# Tuning a nanobody against a Chloroflexota GntR-type protein

The surface this nanobody covered was mostly helical: a hydrophobic patch flanked by acidic side chains, a short loop and an arginine. It belongs to an HTH gntR-type domain-containing protein from a Chloroflexota bacterium. Nothing here was measured; all structures and outcomes are predictions.

Target: MKMNKVDTEKAYHLLWERITSLELEPGEILDIAALADELGFSQTSIREALRLLIHDHLVEAPPRGLYVAGLKFSDLEKISTVRLNLETLAAQQAARHATKDDLVILQMLCEEIAQDTRELFTLDQRFHQAIAQAAHNNYLADTLQQLYGLSKRLWFLALPYLDFLPSAVKSHVNLVEAIRHQDETLSMEIMQKHIEEFYLKIKDVIQEKELVEKK

Starting nanobody: QVQLQESGGGLVQPGGSLRLSCAASGFTFRIILMGWFRQAPGKEREFVAASSRFNDRTNYADSVKGRFTISTDNAKNTVYLQMNSLNSGDTAVYYCAALAQRTSRNHPGKPTVYWGQGTQVTVSS

Structure prediction before any mutation:
Amino acid sequence: MKMNKVDTEKAYHLLWERITSLELEPGEILDIAALADELGFSQTSIREALRLLIHDHLVEAPPRGLYVAGLKFSDLEKISTVRLNLETLAAQQAARHATKDDLVILQMLCEEIAQDTRELFTLDQRFHQAIAQAAHNNYLADTLQQLYGLSKRLWFLALPYLDFLPSAVKSHVNLVEAIRHQDETLSMEIMQKHIEEFYLKIKDVIQEKELVEKK
Amino acid sequence: QVQLQESGGGLVQPGGSLRLSCAASGFTFRIILMGWFRQAPGKEREFVAASSRFNDRTNYADSVKGRFTISTDNAKNTVYLQMNSLNSGDTAVYYCAALAQRTSRNHPGKPTVYWGQGTQVTVSS
């Protein structure tokens, strides 16, 4: 069988988006043949993409099939605890290691101004990816991307009930300036506060609206 | 494969105008923003202007607000910089930049910046 790297990456990205946006629901059965037919990829490309998603903890493979990984309220705190520390480290390492092009990317992302919660979510995702890239440690970036995918599902549950967070926009601008000035301590502080603020908002919405129990 | 082609630089008298253009080709992935940076001799590269492909908003450095206008032709993946009321502080190499989202195996949509070769703008006194 001939592996097509481009098709596998396209299949992975498409499935990742469907899982993390809750279009494919937690616990849903994944049929390789059906997905291949629906999405227009070979079964080999779908199988390899699903193997990558198992590594990301977005797909589970018990003995009798493949399933979208479950989603638990307790996972919010566990994921957020690890993410808080690793994102804070990424901000510190970005302040130390960012190249000129890294700073340009961060600056250009700050020139995008979100006007609603959906736009903010998209920009926040891109911003965190750019910070992790600026840390210049692919193990850190890979781990953070995995954690972001896991937490995105919980964010999407809360998204209809979240108010726009102007403080997040200010955090992005302030963090870029701290990184530009190579201020490791301030970069860590800004990132820590940013993550903690989002965690508390998401936690409150999920608990108040009992979102996990319905799903 | 990915190319940014600038044009329109040159020599101009103080108070004059120039129009820069930058055409993007070879992009098989999403362009988020296009913009302009400049670098004067002995100085660091600085932001000038950007136009978002996401929400069509424009932003300008304070030093050029009111004098420079960025515009786009999305059908041709081209961005323009109209520079009016030029002064000696505007003398620099102007670089086109494109911020794009690249797909990878484990990191779908990583933002990456691409640069043009630069075009010289000289405002003679």

Numbering is sequential along each chain, not by an antibody scheme. Initially, the binder's F37, A97, L99 and V113 covered the patch around target V104, I105 and M108, while CDR2 met target E111, E112, Q115 and E119. Each mutant was compared with its parent, the best design so far.

## A50V/N106H

Carrying A50V/N106H, the modelled complex appeared more stable than the starting one, and this mutant became the parent. In CDR2, A50 had no steady contact, whereas valine reached target E111. In CDR3, N106 had grazed target Q145, and histidine found no lasting partner. Binder P111 lost its backbone hydrogen bond to target Q133. The valine's packing may explain the gain, but neither substitution was tried alone.

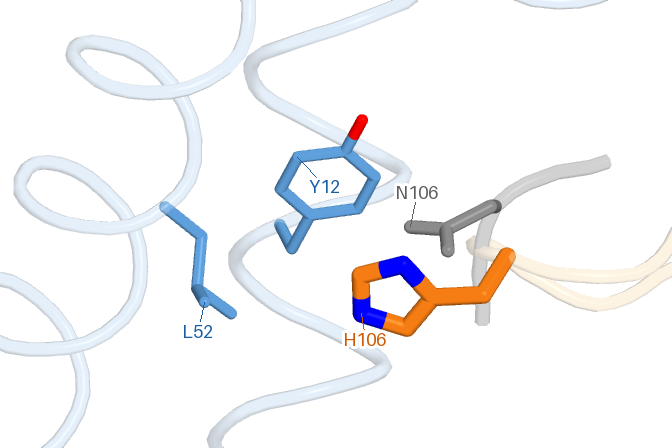
N106H, with the old side chain gray, the new one orange, and target Y12 and L52 blue. In every panel, a dashed line is a polar contact in that particular model; the text counts only contacts that most of the models share.

## G35L/V113H

The G35L/V113H pair severely compromised predicted affinity. G35 in CDR1 had brushed target M108, and V113 in CDR3 had rested against target D101 and I105. The mutant could not be placed reliably on the target. Either larger side chain may have crowded the hydrophobic patch.

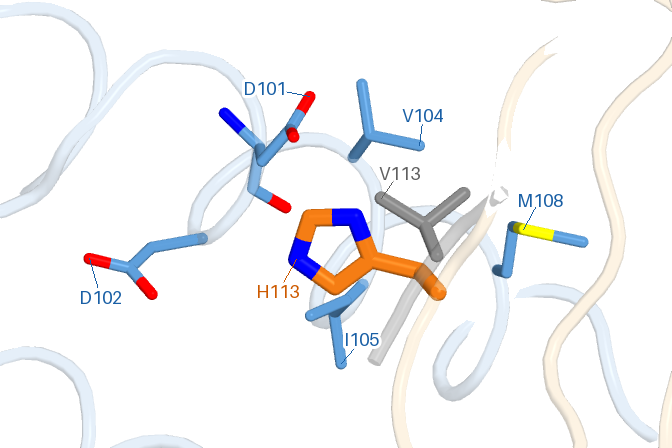
V113H laid onto the parent's pose, near target D101, V104, I105 and M108.

## S52D/N59L

S52D/N59L seemed highly unfavorable to modelled binding. In the parent's CDR2, S52 lightly touched target E112, while N59 hydrogen-bonded to both backbone and side chain of target E111. No trustworthy arrangement emerged for the mutant. Aspartate would bring negative charge to an acidic surface, and leucine cannot make asparagine's hydrogen bonds, so either could be responsible.

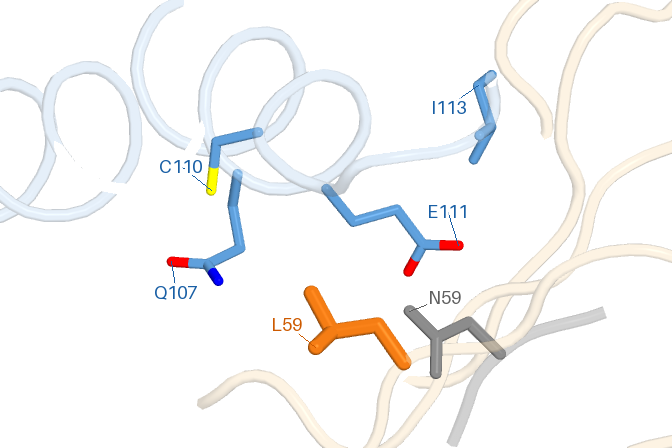
N59L with target Q107, C110, E111 and I113.

## S52G

Placed in the parent, S52G left predicted binding about where it was and was not kept. Glycine gave up the serine's faint contact with target E112, suggesting that this side chain contributed little in this parent.

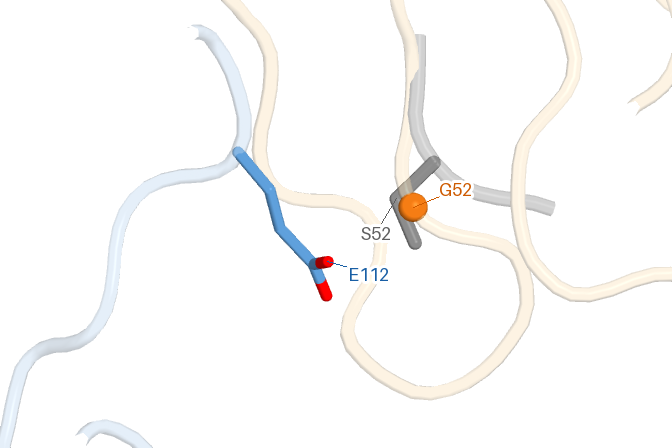
S52G beside target E112.

## G35R

For G35R, the computed verdict was a large loss. Where glycine had just reached target M108, arginine left the nanobody with no dependable placement. Together with the earlier leucine mutant, this suggests that position 35 has little room for a side chain.

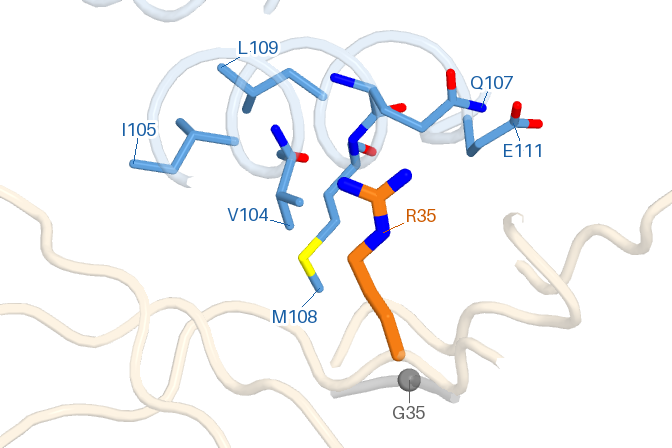
G35R laid onto the parent's pose, near target V104, Q107, M108 and E111.

## V50F

Introduced into the parent, V50F produced a loss in predicted binding. Phenylalanine lay against target E111 as valine had, but binder F47 and N59 lost their packing on target Q107 and E111, respectively. New contacts, from binder S52 to target E112 and binder R105 to target E9, apparently did not compensate. The ring may have been too bulky for its neighbors.

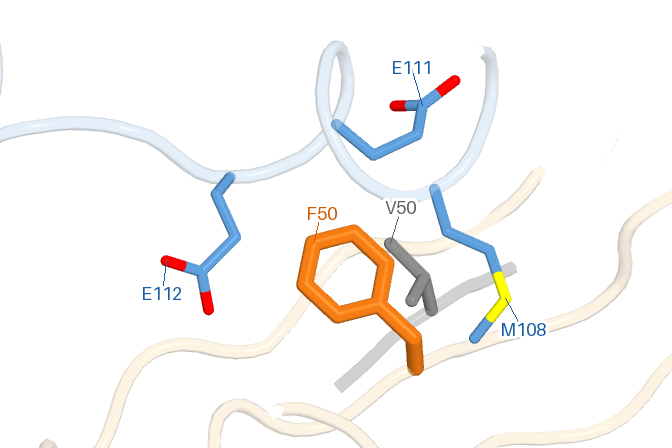
V50F with target M108, E111 and E112.

## P108T

With P108T, the complex was predicted to be more stable, and the substitution was carried forward. The CDR3 proline had leaned on target Q145, while threonine made no steady contact. The contacts do not explain the gain, though removing proline's backbone constraint may have let the loop settle differently.

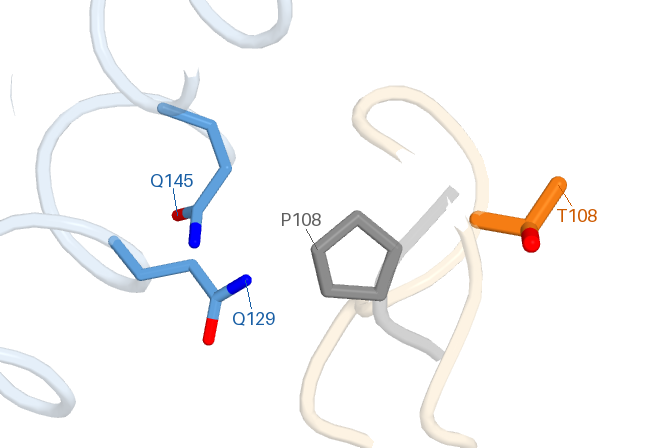
P108T with target Q129 and Q145.

## N59V/T103E

The N59V/T103E pair reduced computed affinity. In CDR2, valine still touched target E111 but lost asparagine's hydrogen bonds to it. In CDR3, glutamate sat against target H13 as threonine had. Packing also disappeared between binder R57 and target I113, and between binder P111 and target I105. The missing hydrogen bonds are a plausible cause, consistent with the N59L mutant, although position 59 was never changed alone.

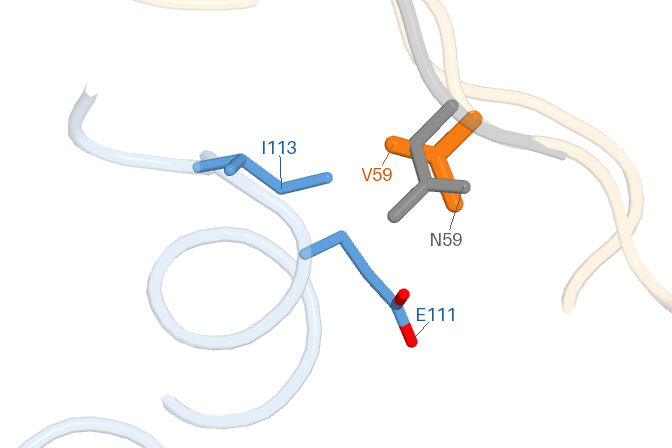
N59V with target E111 and I113.

## L33F/R105S

L33F/R105S appeared strongly unfavorable to predicted binding. In CDR1, phenylalanine retained leucine's contacts with target M108, L109 and E112, but binder A97 came away from M108. In CDR3, R105 had packed against target Y12 and L52 and formed a salt bridge with D56; serine touched only target E9. Crowding at the patch, loss of the arginine's reach and charge, or both could account for this.

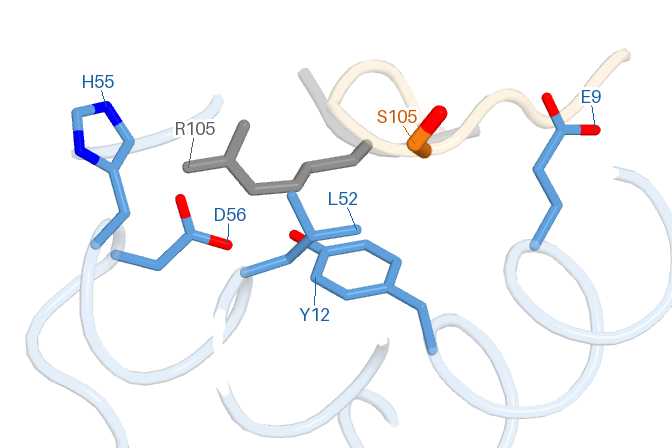
R105S with target E9, Y12, L52 and D56.

## H107D

H107D did not appreciably shift modelled binding, so the parent stayed. Neither histidine nor aspartate held a steady target contact from this CDR3 position, which may explain the tolerance. Binder R57 lost its packing against target I113 at no evident cost.

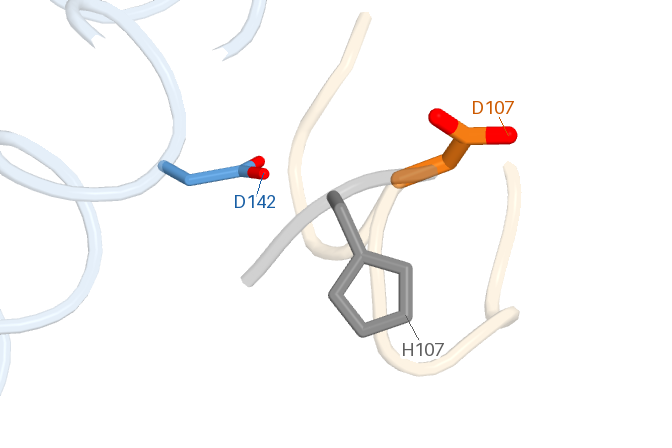
H107D near target D142.

## V50R/N55F

For V50R/N55F, the prediction was a large loss. In the parent's CDR2, V50 rested on target E111 and N55 hydrogen-bonded to the backbone of target I113. The mutant yielded no reliable binding geometry. Arginine might look suited to a nearby glutamate, but V50F had hinted at limited space there. This pair alone could not show which substitution was responsible.

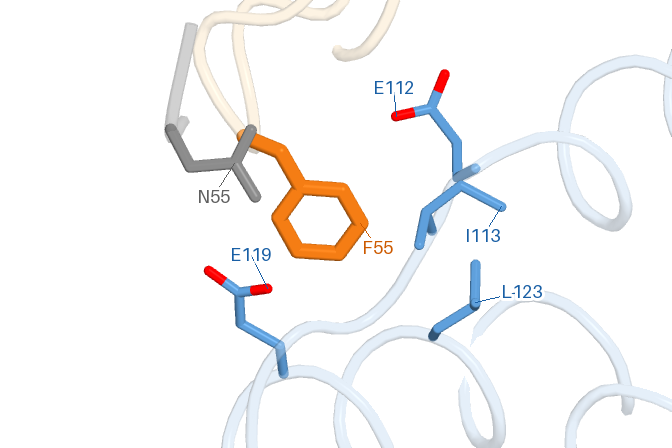
N55F with target E112, I113, E119 and L123.

## H106Q/H107M

Introducing H106Q/H107M produced no net change in predicted binding, and the pair was dropped. In CDR3, glutamine lost histidine's glancing contacts with target Y12, D142 and Q145, while methionine gained packing on Q145. Binder P111 picked up target Q133, and binder T103 let go of target H13. These small exchanges may have cancelled out.

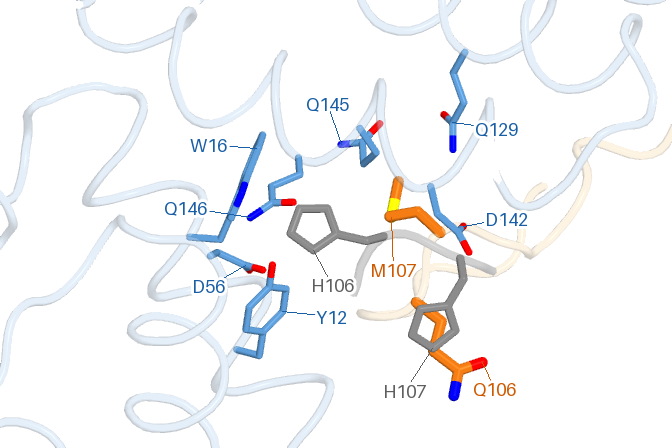
H106Q/H107M with target residues including Y12, D142 and Q145.

## G109Y

Carrying G109Y, the modelled complex appeared more stable, making this mutant the new parent. The CDR3 glycine had offered a backbone hydrogen bond to target Q129. Tyrosine instead packed against Q129 and hydrogen-bonded to target E17. A ring tipped with a hydroxyl probably suited this polar spot by adding both surface and reach.

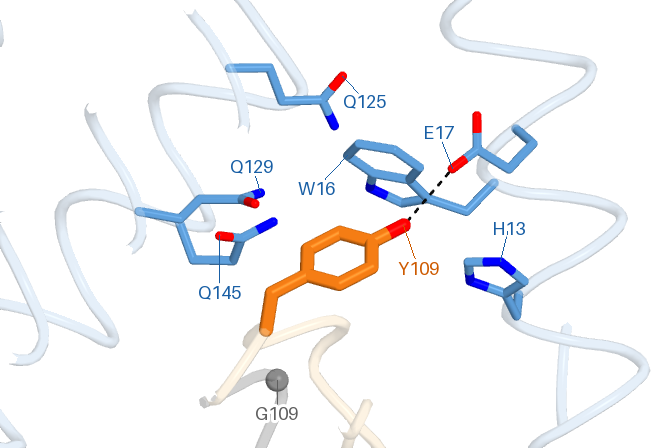
G109Y with target residues including H13, E17 and Q129.

## S52W/Q101D

The S52W/Q101D pair compromised predicted affinity. In this parent, S52 packed against and hydrogen-bonded to target E112, and tryptophan did likewise. However, binder L33 lost contact with target L109 and E112, and binder R57 with target I113. In CDR3, Q101 had skimmed target R126, and aspartate formed no salt bridge there despite its complementary charge. Tryptophan's bulk may have displaced its neighbors, though the aspartate could share the blame.

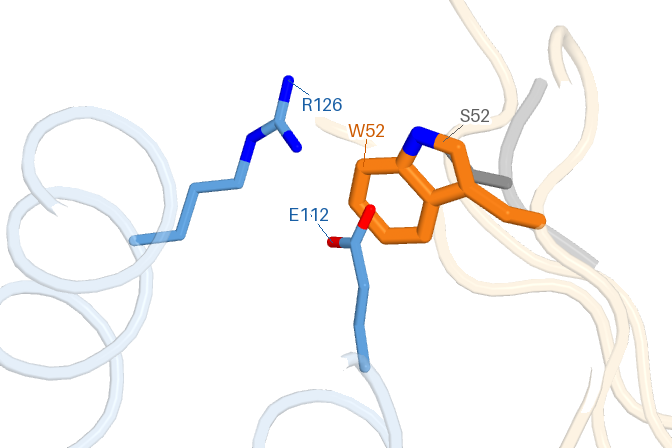
S52W with target E112 and R126.

## F54D/N55F

F54D/N55F seemed favorable to computed binding, and both CDR2 substitutions were kept. F54 had lacked a steady partner, whereas aspartate formed a salt bridge with target R126. N55 had only brushed target E112, I113 and E119 in this parent; phenylalanine packed against these and also A114, T122 and L123. Binder R57 gained a hydrogen bond to the backbone of target I113.

Charge pairing and broader packing may both have helped. The presence of N55F here also points to V50R as the likelier problem in the earlier pair, although the parents differed.

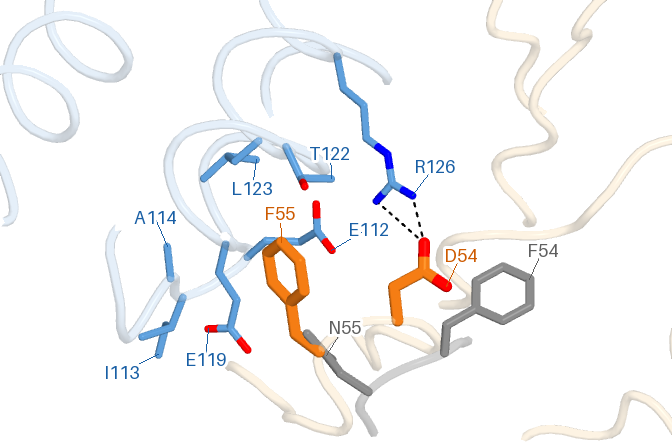
F54D/N55F with target residues including I113, E119, L123 and R126.

## The resulting design

The best design combined A50V/F54D/N55F/N106H/P108T/G109Y. It was predicted to bind far better than the starting nanobody, with a confidently modelled interface. In that complex, binder T108 hydrogen-bonded to target D142. Binder Y109 still lay against target Q129 and made a backbone hydrogen bond to Q133, but its bond to E17 was no longer seen.

Final sequence: QVQLQESGGGLVQPGGSLRLSCAASGFTFRIILMGWFRQAPGKEREFVAVSSRDFDRTNYADSVKGRFTISTDNAKNTVYLQMNSLNSGDTAVYYCAALAQRTSRHHTYKPTVYWGQGTQVTVSS

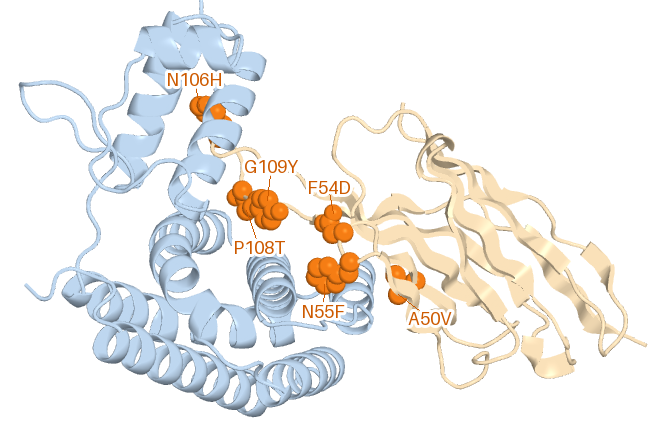
The whole final complex, with the target pale blue, the binder pale orange and side chains that differ from the start as orange spheres.

## What this target wants from a binder

The predictions favor hydrophobic cover over target V104, I105, M108 and L109, supplied by binder L33, F37, A97, L99, V113 and W115. Beside that patch, they favor glycine at binder position 35 and a modest side chain such as valine at 50.

Along the target's acidic loop and adjoining helices, the preferred CDR2 had a small residue at 52, asparagine at 59 to hydrogen-bond with target E111, and arginine at 57 to pair with target E119. Aspartate at 54 facing target R126 was favored together with phenylalanine at 55, lying between target I113 and L123. In CDR3, the predictions favor threonine at 108 and tyrosine at 109, while 106 and 107 tolerated the changes tried.

The clearest things to avoid are arginine at binder position 35 and phenylalanine at 50, each of which lowered predicted binding alone. Paired substitutions also argue, less certainly, against added bulk at 33 or 113, bulk or negative charge at 52, hydrophobic replacements at 59, and shortening R105.